# Side-chain replacements in a nanobody against UPF0102 protein ENP65_01200

The target was UPF0102 protein ENP65_01200 from a Dehalococcoidia bacterium.

Target sequence: MSRTGEAGRQAERAARDYLVGQGYTVREVNFRTRLGEVDIIAEKDGCVVFVEVRARRAGGLAGPAESVTPRKLWRLVQAALEYRANRPELPPQVRFDFIGVELDGAGRPRRLDHIENILEAPPGLI

Starting nanobody, numbered sequentially: QVQLVESGGGSVQPGESLRLSCQASGRISDFVVVAWYRQAPGKQRELVARIYRGGFSDYGDSAWGRFTISRDNTRNTVYLQMTSLNVEDTAVYYCNGRILPDRGSQGYLDYWGRGTQVTVSS

Here is the predicted structure of the unmutated complex.
């Protein structure tokens, strides 16, 4: 198993636990379609939140907004459209978020950056 | 039945330190997050610190730089080490834990301790 695959799973677990600690209800993890994918689907305060999770090592990519390319954003939106298509009970408000998880040498989470609402373009994103 | 029991509160003078303990009746590692909250008279309950199952921690504004949260899975205990206490830290401190329910359920289960009093006075 590659280190990237293990690091990704560690980051996703950390992000899920973080969201629960922030008061989110986690609806689903690792939702994939032919056109897209979403790492975590969560809900809080009448809003459905589609979350992209990215693992990094200390000294790696900082500033999580730079790691969300237009291609990834497009795939995230496609997955969100598919998820909502057969779930009319979902709240109508939608948000797309990014969580970057910095892992230490043993794969433990050291820092977590949560960027809300990445579709409203931080400078340099989209 | 999951229970969280706080201990270690008491009366101290400004500048002194205290360590609070939150002990779980089950396994502390079953909680995805354990947190300390506090409530002073006439104020809303506020976050002090959280520790997540993976070891990551975060802190409320009032605790930043002075308090440290840690977990000992062997003792089934989460600690809050408080230093440089001042009178504004006087409050009841509560331990909170969250568990994800069985597969197929949404949300999380909240568990609260009864609280331990910390009083800082000169």
């Amino acid at each position: 198993m590659s280190r990237t695959g293990e690091a990704g799973r560690q980051a996703e677990r950390a992000a899920r636990d973080y969201l629960v600690g922030q008061g989110y209800t986690v609806r689903e993890v690792n939702f994939r379609t032919r056109l897209g994918e979403v790492d975590i689907i969560a809900e809080k305060d009448g809003c459905v939140v589609f979350v992209e999770v990215r693992a990094r090592r200390a000294g790696g990519l900082a500033g999580p907004a730079e790691s969300v390319t237009p291609r990834k954003l497009w795939r995230l939106v496609q997955a969100a459209l598919e998820y909502r298509a057969n779930r009319p009970e979902l709240p109508p408000q939608v948000r797309f978020d990014f969580i970057g998880v910095e892992l230490d040498g043993a794969g433990r989470p050291r820092r977590l950056d949560h960027i809300e609402n990445i579709l409203e373009a931080p400078p340099g994103l989209i | 039945q999951v229970q969280l029991v706080e201990s270690g509160g008491g009366s101290v003078q400004p500048g002194e330190s205290l360590r609070l303990s939150c002990q779980a009746s089950g396994r502390i590692s079953d909680f995805v997050v354990v947190a300390w909250y506090r409530q002073a008279p006439g104020k809303q309950r506020e976050l002090v610190a959280r520790i997540y199952r993976g070891g990551f921690s975060d802190y409320g504004d009032s605790a930043w730089g002075r308090f440290t949260i840690s977990r000992d899975n062997t003792r089934n205990t989460v600690y809050l080490q408080m230093t440089s206490l001042n009178v504004e830290d006087t409050a009841v401190y509560y331990c909170n834990g969250r568990i994800l329910p069985d597969r197929g359920s949404q949300g999380y289960l909240d568990y609260w301790g009864r609280g331990t009093q910390v009083t800082v006075s000169s």

All structures and changes in binding were predicted by computation, and none was checked experimentally.

## Glycine 54 to proline and phenylalanine 56 to leucine

This CDR2 variant scored far below the starting design. Originally, Gly54 had grazed the target's Arg108 and Pro109, while Phe56 had rested on its Arg111 and Leu112. The variant could not be placed reliably, so the loss could not be traced to either replacement.

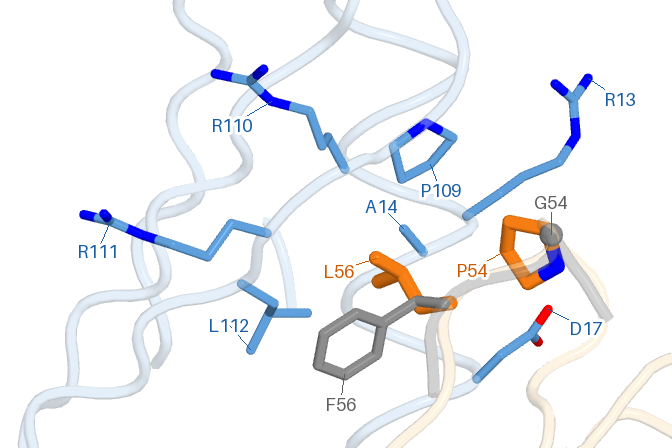
Glycine 54 to proline and phenylalanine 56 to leucine near target Pro109 and Arg111, with old side chains gray, new ones orange and target residues blue. Dashes in these pictures mark polar contacts in a single prediction; a bond that most other predictions lack is treated as absent in the text.

## Glutamine 106 to leucine

The predicted effect of this CDR3 replacement was strongly negative. Gln106 had only brushed the target's Thr25 and Arg27, too little contact to explain the loss, and the variant had no dependable model.

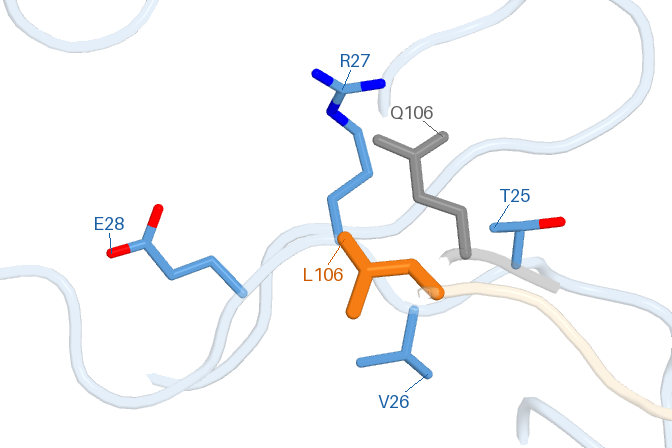
Glutamine 106 to leucine, overlaid on the earlier pose near target Thr25 and Arg27.

## Arginine 50 to leucine and glycine 54 to methionine

With these CDR2 replacements, the nanobody was predicted to bind more weakly. Met54 reached the target's Ala14 and Pro109, and the binder's Gly107 gained a backbone hydrogen bond with target Val26. However, the backbone of target Gly21 lost its hydrogen bonds from the binder's Arg50 and Arg98, which may have outweighed those gains.

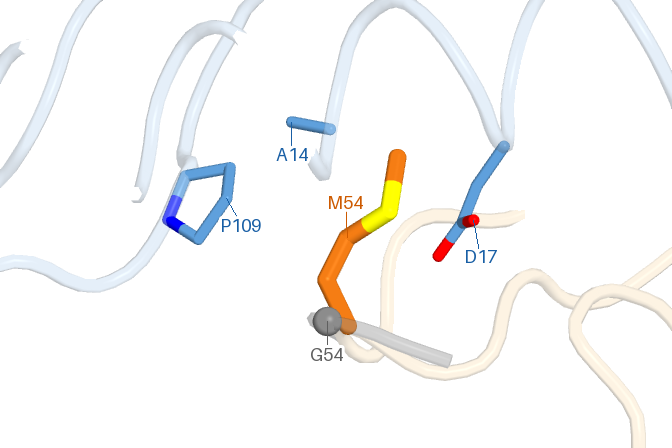
Glycine 54 to methionine beside target Ala14, Asp17 and Pro109.

## Glycine 54 to arginine, leucine 100 to arginine and tyrosine 108 to threonine

The variant scored far below the starting design, and its placement was uncertain. In CDR3, Leu100 had lain against the target's Arg16 and Val20, and Tyr108 against its Val20 and Gly23. A positive charge near Arg16 may have been repelled, although no replacement was tested separately.

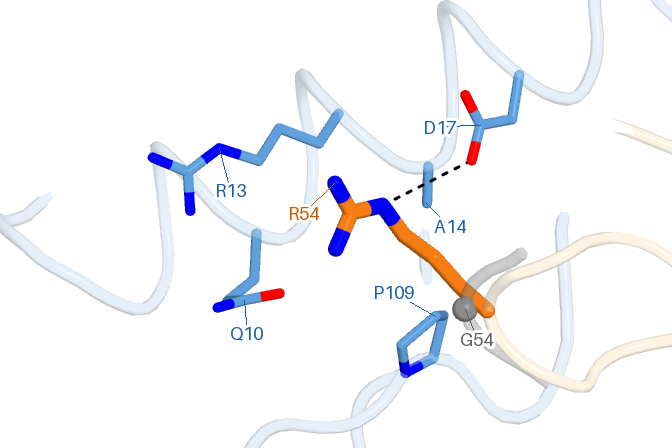
Glycine 54 to arginine near target Arg13, Asp17 and Pro109.

## Valine 32 to threonine

Weaker binding was predicted for this CDR1 replacement. Thr32 touched the target's Asp17 and Val20, just as valine had. Threonine is similar in shape but exchanges a methyl group for a hydroxyl, so the cost may have come from partly burying a polar group.

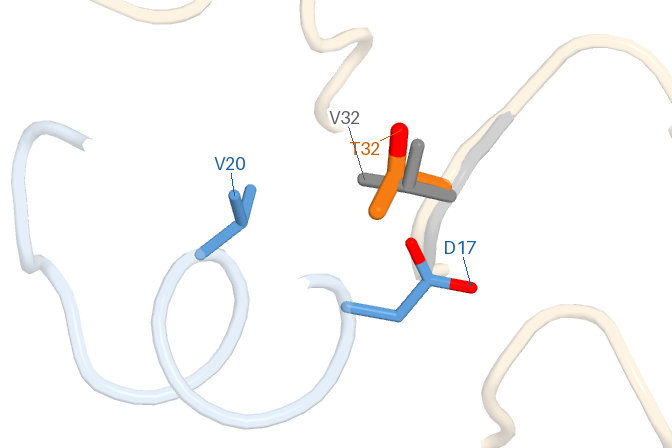
Valine 32 to threonine beside target Asp17 and Val20.

## Valine 32 to alanine and glycine 54 to phenylalanine

This variant scored above the starting design and became the best design so far. Ala32 kept contact with target Asp17 but gave up Val20. Where glycine had offered almost nothing, Phe54 spanned Ala14, Asp17 and Tyr18 on the target's helix and the nearby Pro109 and Leu112. The binder's Arg53 also no longer sat close to the like-charged target Arg16. Covering a largely nonpolar patch with a ring plausibly helped, but the two replacements were not separated.

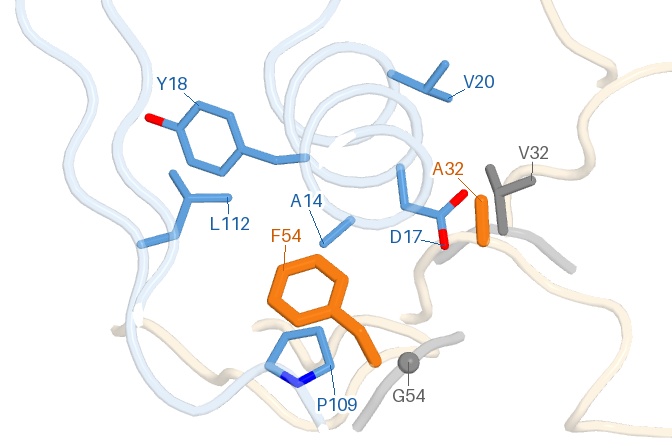
Valine 32 to alanine and glycine 54 to phenylalanine with target Ala14, Asp17, Tyr18, Val20, Pro109 and Leu112.

## Arginine 53 to lysine, arginine 98 to proline and tyrosine 108 to histidine

Together, these replacements were predicted to weaken binding greatly relative to the best design so far. Lys53 did not keep arginine's salt bridge to target Asp17. Pro98 still touched target Val20 but could not donate a hydrogen bond to its backbone, and His108 scarcely reached that valine. A new backbone hydrogen bond from the binder's Asp102 to target Arg16 apparently did not compensate.

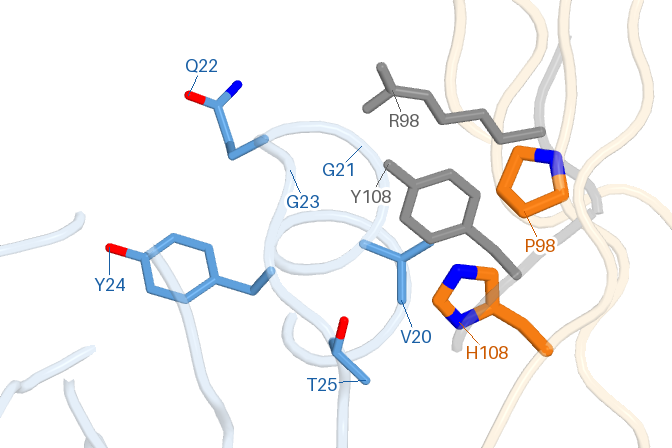
Arginine 98 to proline and tyrosine 108 to histidine near target Val20, Gly21 and Gly23.

## Alanine 32 to asparagine and arginine 50 to tyrosine

The pair had a large negative predicted effect and yielded no trustworthy complex. Ala32 had touched target Asp17, and Arg50 had hydrogen-bonded to the backbone of target Gly21. A polar residue at 32 may again have been unwelcome, though the bulky tyrosine could equally have been responsible.

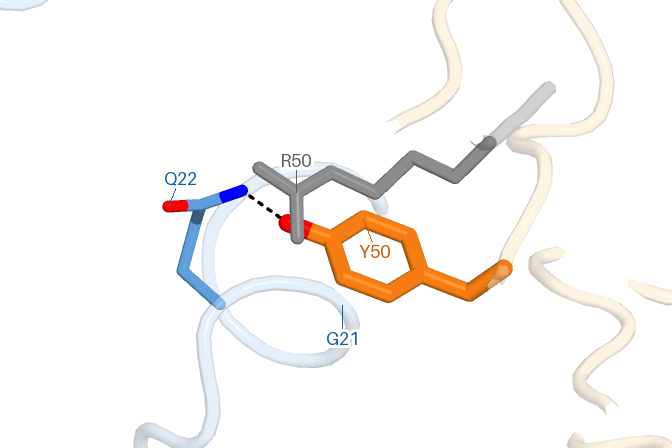
Arginine 50 to tyrosine near target Gly21 and Gln22.

## Leucine 100 to tyrosine

This variant scored about level with the best design so far and was not kept. Leu100 had contacted only target Val20, whereas tyrosine also reached Arg16 and hydrogen-bonded to Asp17. The binder's Ser105 and Gln106 added hydrogen bonds to the target's Arg16 and Arg27, respectively. The extra contacts brought no predicted benefit, perhaps because polar groups must give up water to pair.

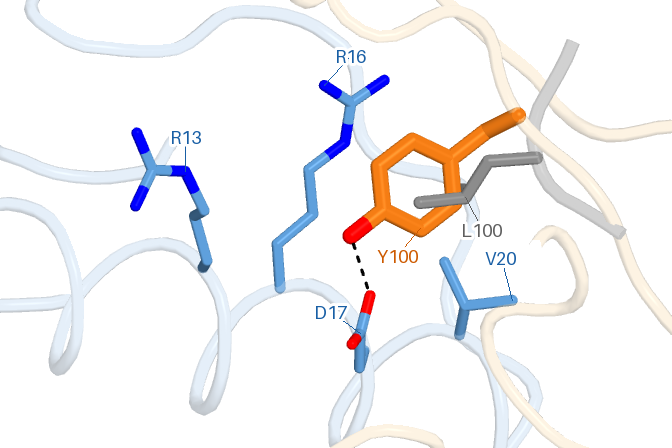
Leucine 100 to tyrosine beside target Arg16, Asp17 and Val20.

## Tyrosine 108 to proline

Proline at this CDR3 position was predicted to weaken binding. It retained contact with target Val20, but other contacts shifted: the binder's Gln106 left target Arg27, while Arg53 and Leu100 gained packing against target Asp17 and Val26, respectively. These exchanges did not clearly explain the loss, which may have reflected proline's smaller surface or constrained backbone.

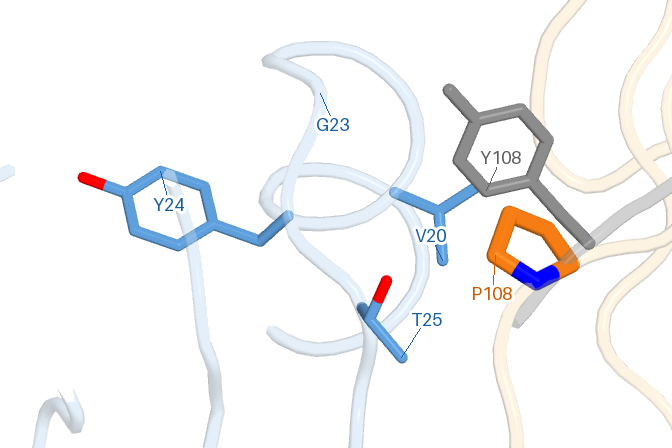
Tyrosine 108 to proline near target Val20, Gly23 and Tyr24.

## Tyrosine 52 to glutamate and arginine 53 to tyrosine

This CDR2 variant fell far below the best design so far and could not be positioned with confidence. Tyr52 had covered the target's Asp17, Tyr18 and Gly21 and hydrogen-bonded to its Gln22, while Arg53 had paired with Asp17. Removing that positive partner while adding a negative charge nearby probably suited the aspartate poorly.

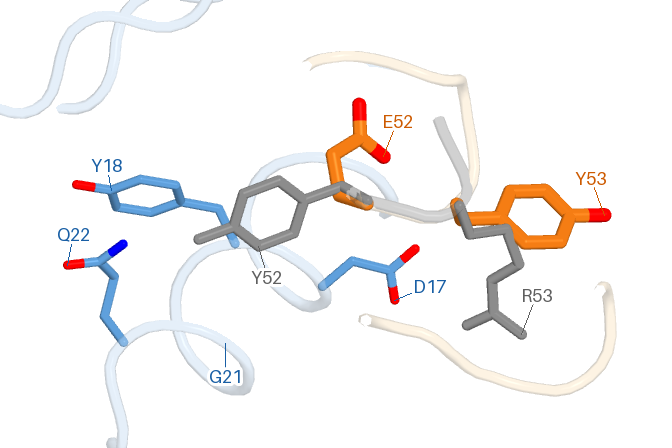
Tyrosine 52 to glutamate and arginine 53 to tyrosine, overlaid on the earlier pose near target Asp17 and Gln22.

## Phenylalanine 54 to arginine

The variant was predicted to bind much more weakly. Arg54 formed a salt bridge with target Asp17, but it lost the ring's contacts with target Tyr18 and Leu112 and approached the positive target Arg13. The binder's Phe56 gained contacts with target Pro109 and Leu112, to little apparent avail. Nonpolar coverage from position 54 seemed more valuable than an ion pair beside a like charge.

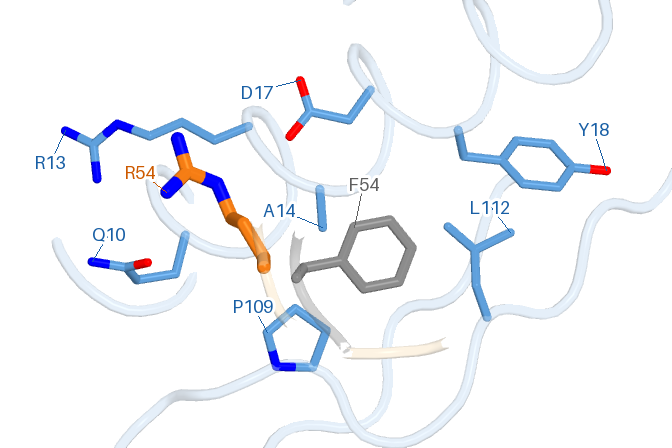
Phenylalanine 54 to arginine among target Arg13, Asp17, Tyr18 and Leu112.

## Phenylalanine 56 to leucine

The predicted effect was positive, making this the best design so far. With Phe54 present, Phe56 had held no consistent contact with the target. Leu56 settled against Arg110 and Arg111 on a target strand, so the smaller side chain may have fitted better. The binder's Arg53 also gained packing against target Asp17, while Tyr52 lost contact with target Gly21. The same replacement had fared poorly alongside Pro54, suggesting that the proline or the different surroundings had caused that loss.

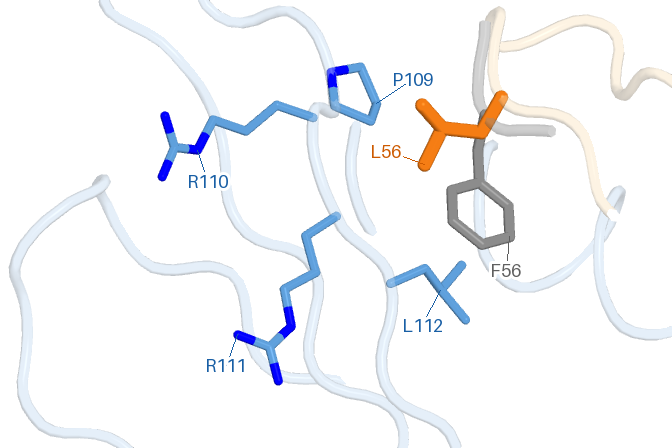
Phenylalanine 56 to leucine beside target Arg110, Arg111 and Leu112.

## Tyrosine 52 to glutamate, glycine 107 to alanine and tyrosine 108 to histidine

Far weaker binding was predicted, with no reliable arrangement of the complex. Tyr52 had engaged the target's Asp17, Tyr18 and Gln22, Gly107 had shared a backbone hydrogen bond with its Val26, and Tyr108 had rested on its Val20. Glu52 and His108 had each appeared in an earlier low-scoring variant, but never alone.

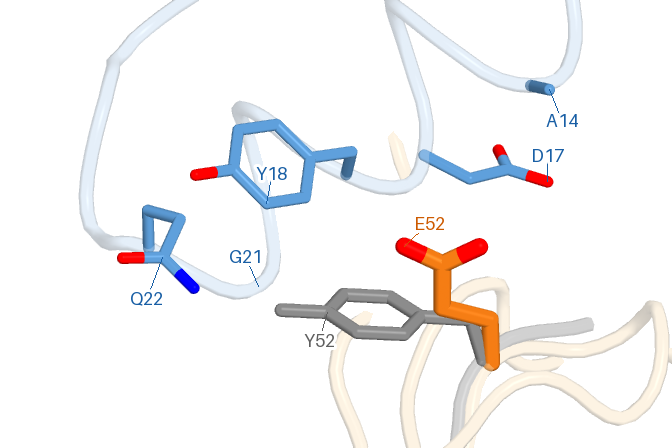
Tyrosine 52 to glutamate, overlaid on the earlier pose near target Asp17, Tyr18 and Gln22.

## Leucine 100 to glutamate, aspartate 102 to glutamate and leucine 109 to isoleucine

This CDR3 variant was predicted to bind more tightly, and all three replacements were carried forward. Glu100 preserved leucine's contact with target Val20 and added packing and a salt bridge with target Arg16. Elsewhere, the binder's Ala32 reached target Val20, Tyr108 reached target Gly23, and Tyr52 traded target Asp17 for Gly21. Neither Glu102 nor Ile109 touched the target consistently, making the salt bridge a likely but unproven explanation.

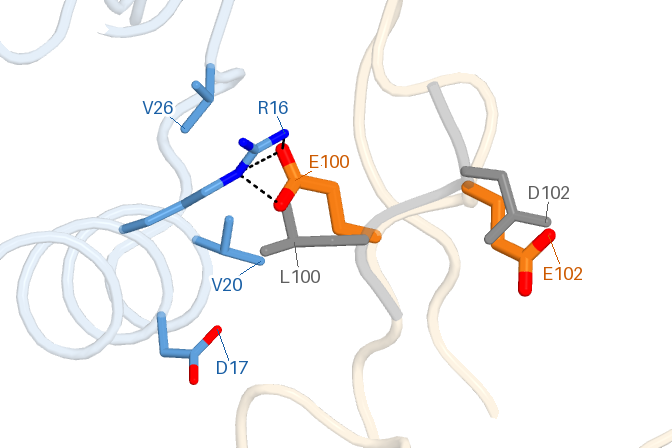
Leucine 100 to glutamate and aspartate 102 to glutamate with target Arg16, Asp17 and Val20.

## Arginine 50 to phenylalanine, tyrosine 52 to phenylalanine and glycine 107 to aspartate

The variant scored far below the best design so far, and its contacts could not be established. Arg50 and Gly107 had only skimmed the target in the parent design, whereas Tyr52 had hydrogen-bonded to target Gln22. Phenylalanine lacks tyrosine's hydroxyl, which offered one possible cause among the three changes.

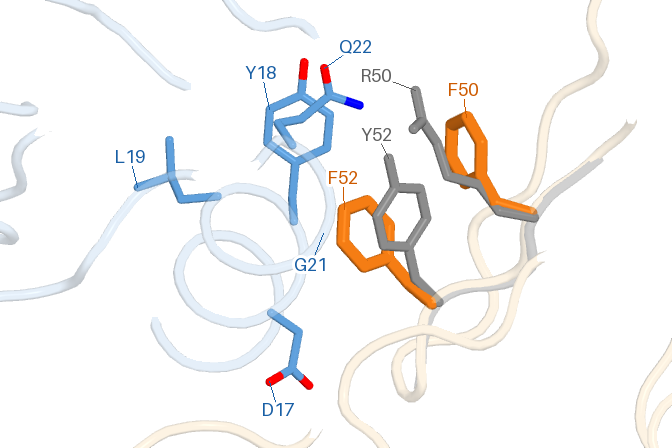
Arginine 50 to phenylalanine and tyrosine 52 to phenylalanine, overlaid on the earlier pose near target Tyr18, Gly21 and Gln22.

## The final design and what the target favored

The overall best design carried Ala32, Phe54, Leu56, Glu100, Glu102 and Ile109. It scored far above the starting design, and its interface was modelled with confidence.

Final sequence: QVQLVESGGGSVQPGESLRLSCQASGRISDFAVVAWYRQAPGKQRELVARIYRFGLSDYGDSAWGRFTISRDNTRNTVYLQMTSLNVEDTAVYYCNGRIEPERGSQGYIDYWGRGTQVTVSS

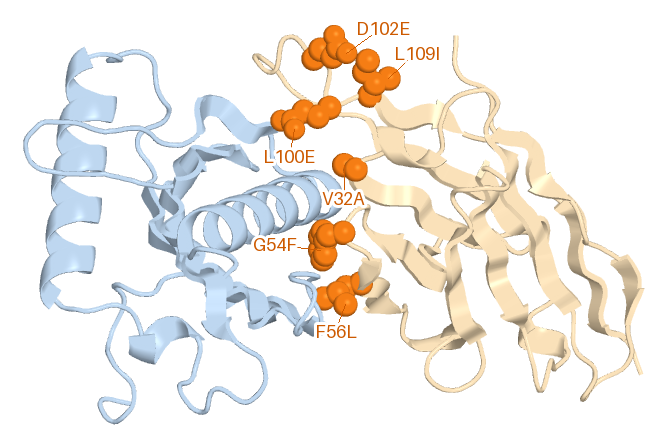
The final complex, with the target pale blue, the binder pale orange and the replaced side chains as orange spheres.

The predictions favored a binder that covered the target's helix from Ala14 to Gln22 and matched its charges. In CDR2, this meant an aromatic ring at 54 over the nonpolar patch, leucine at 56 against the adjoining strand, and tyrosine at 52 hydrogen-bonding to target Gln22. Positive Arg53 met target Asp17, and negative Glu100 met target Arg16. Around the target's Val20 and Gly21, the binder's small nonpolar Ala32 and Val33 and aromatic Tyr108 supplied packing, while Arg98 donated hydrogen bonds to the backbone.

The predictions disfavored threonine at binder position 32, arginine at 54, leucine at 106 and proline at 108, each tested alone. Every variant that replaced Arg50, Tyr52, Arg53 or Arg98 also scored lower, although that evidence came only from combined replacements.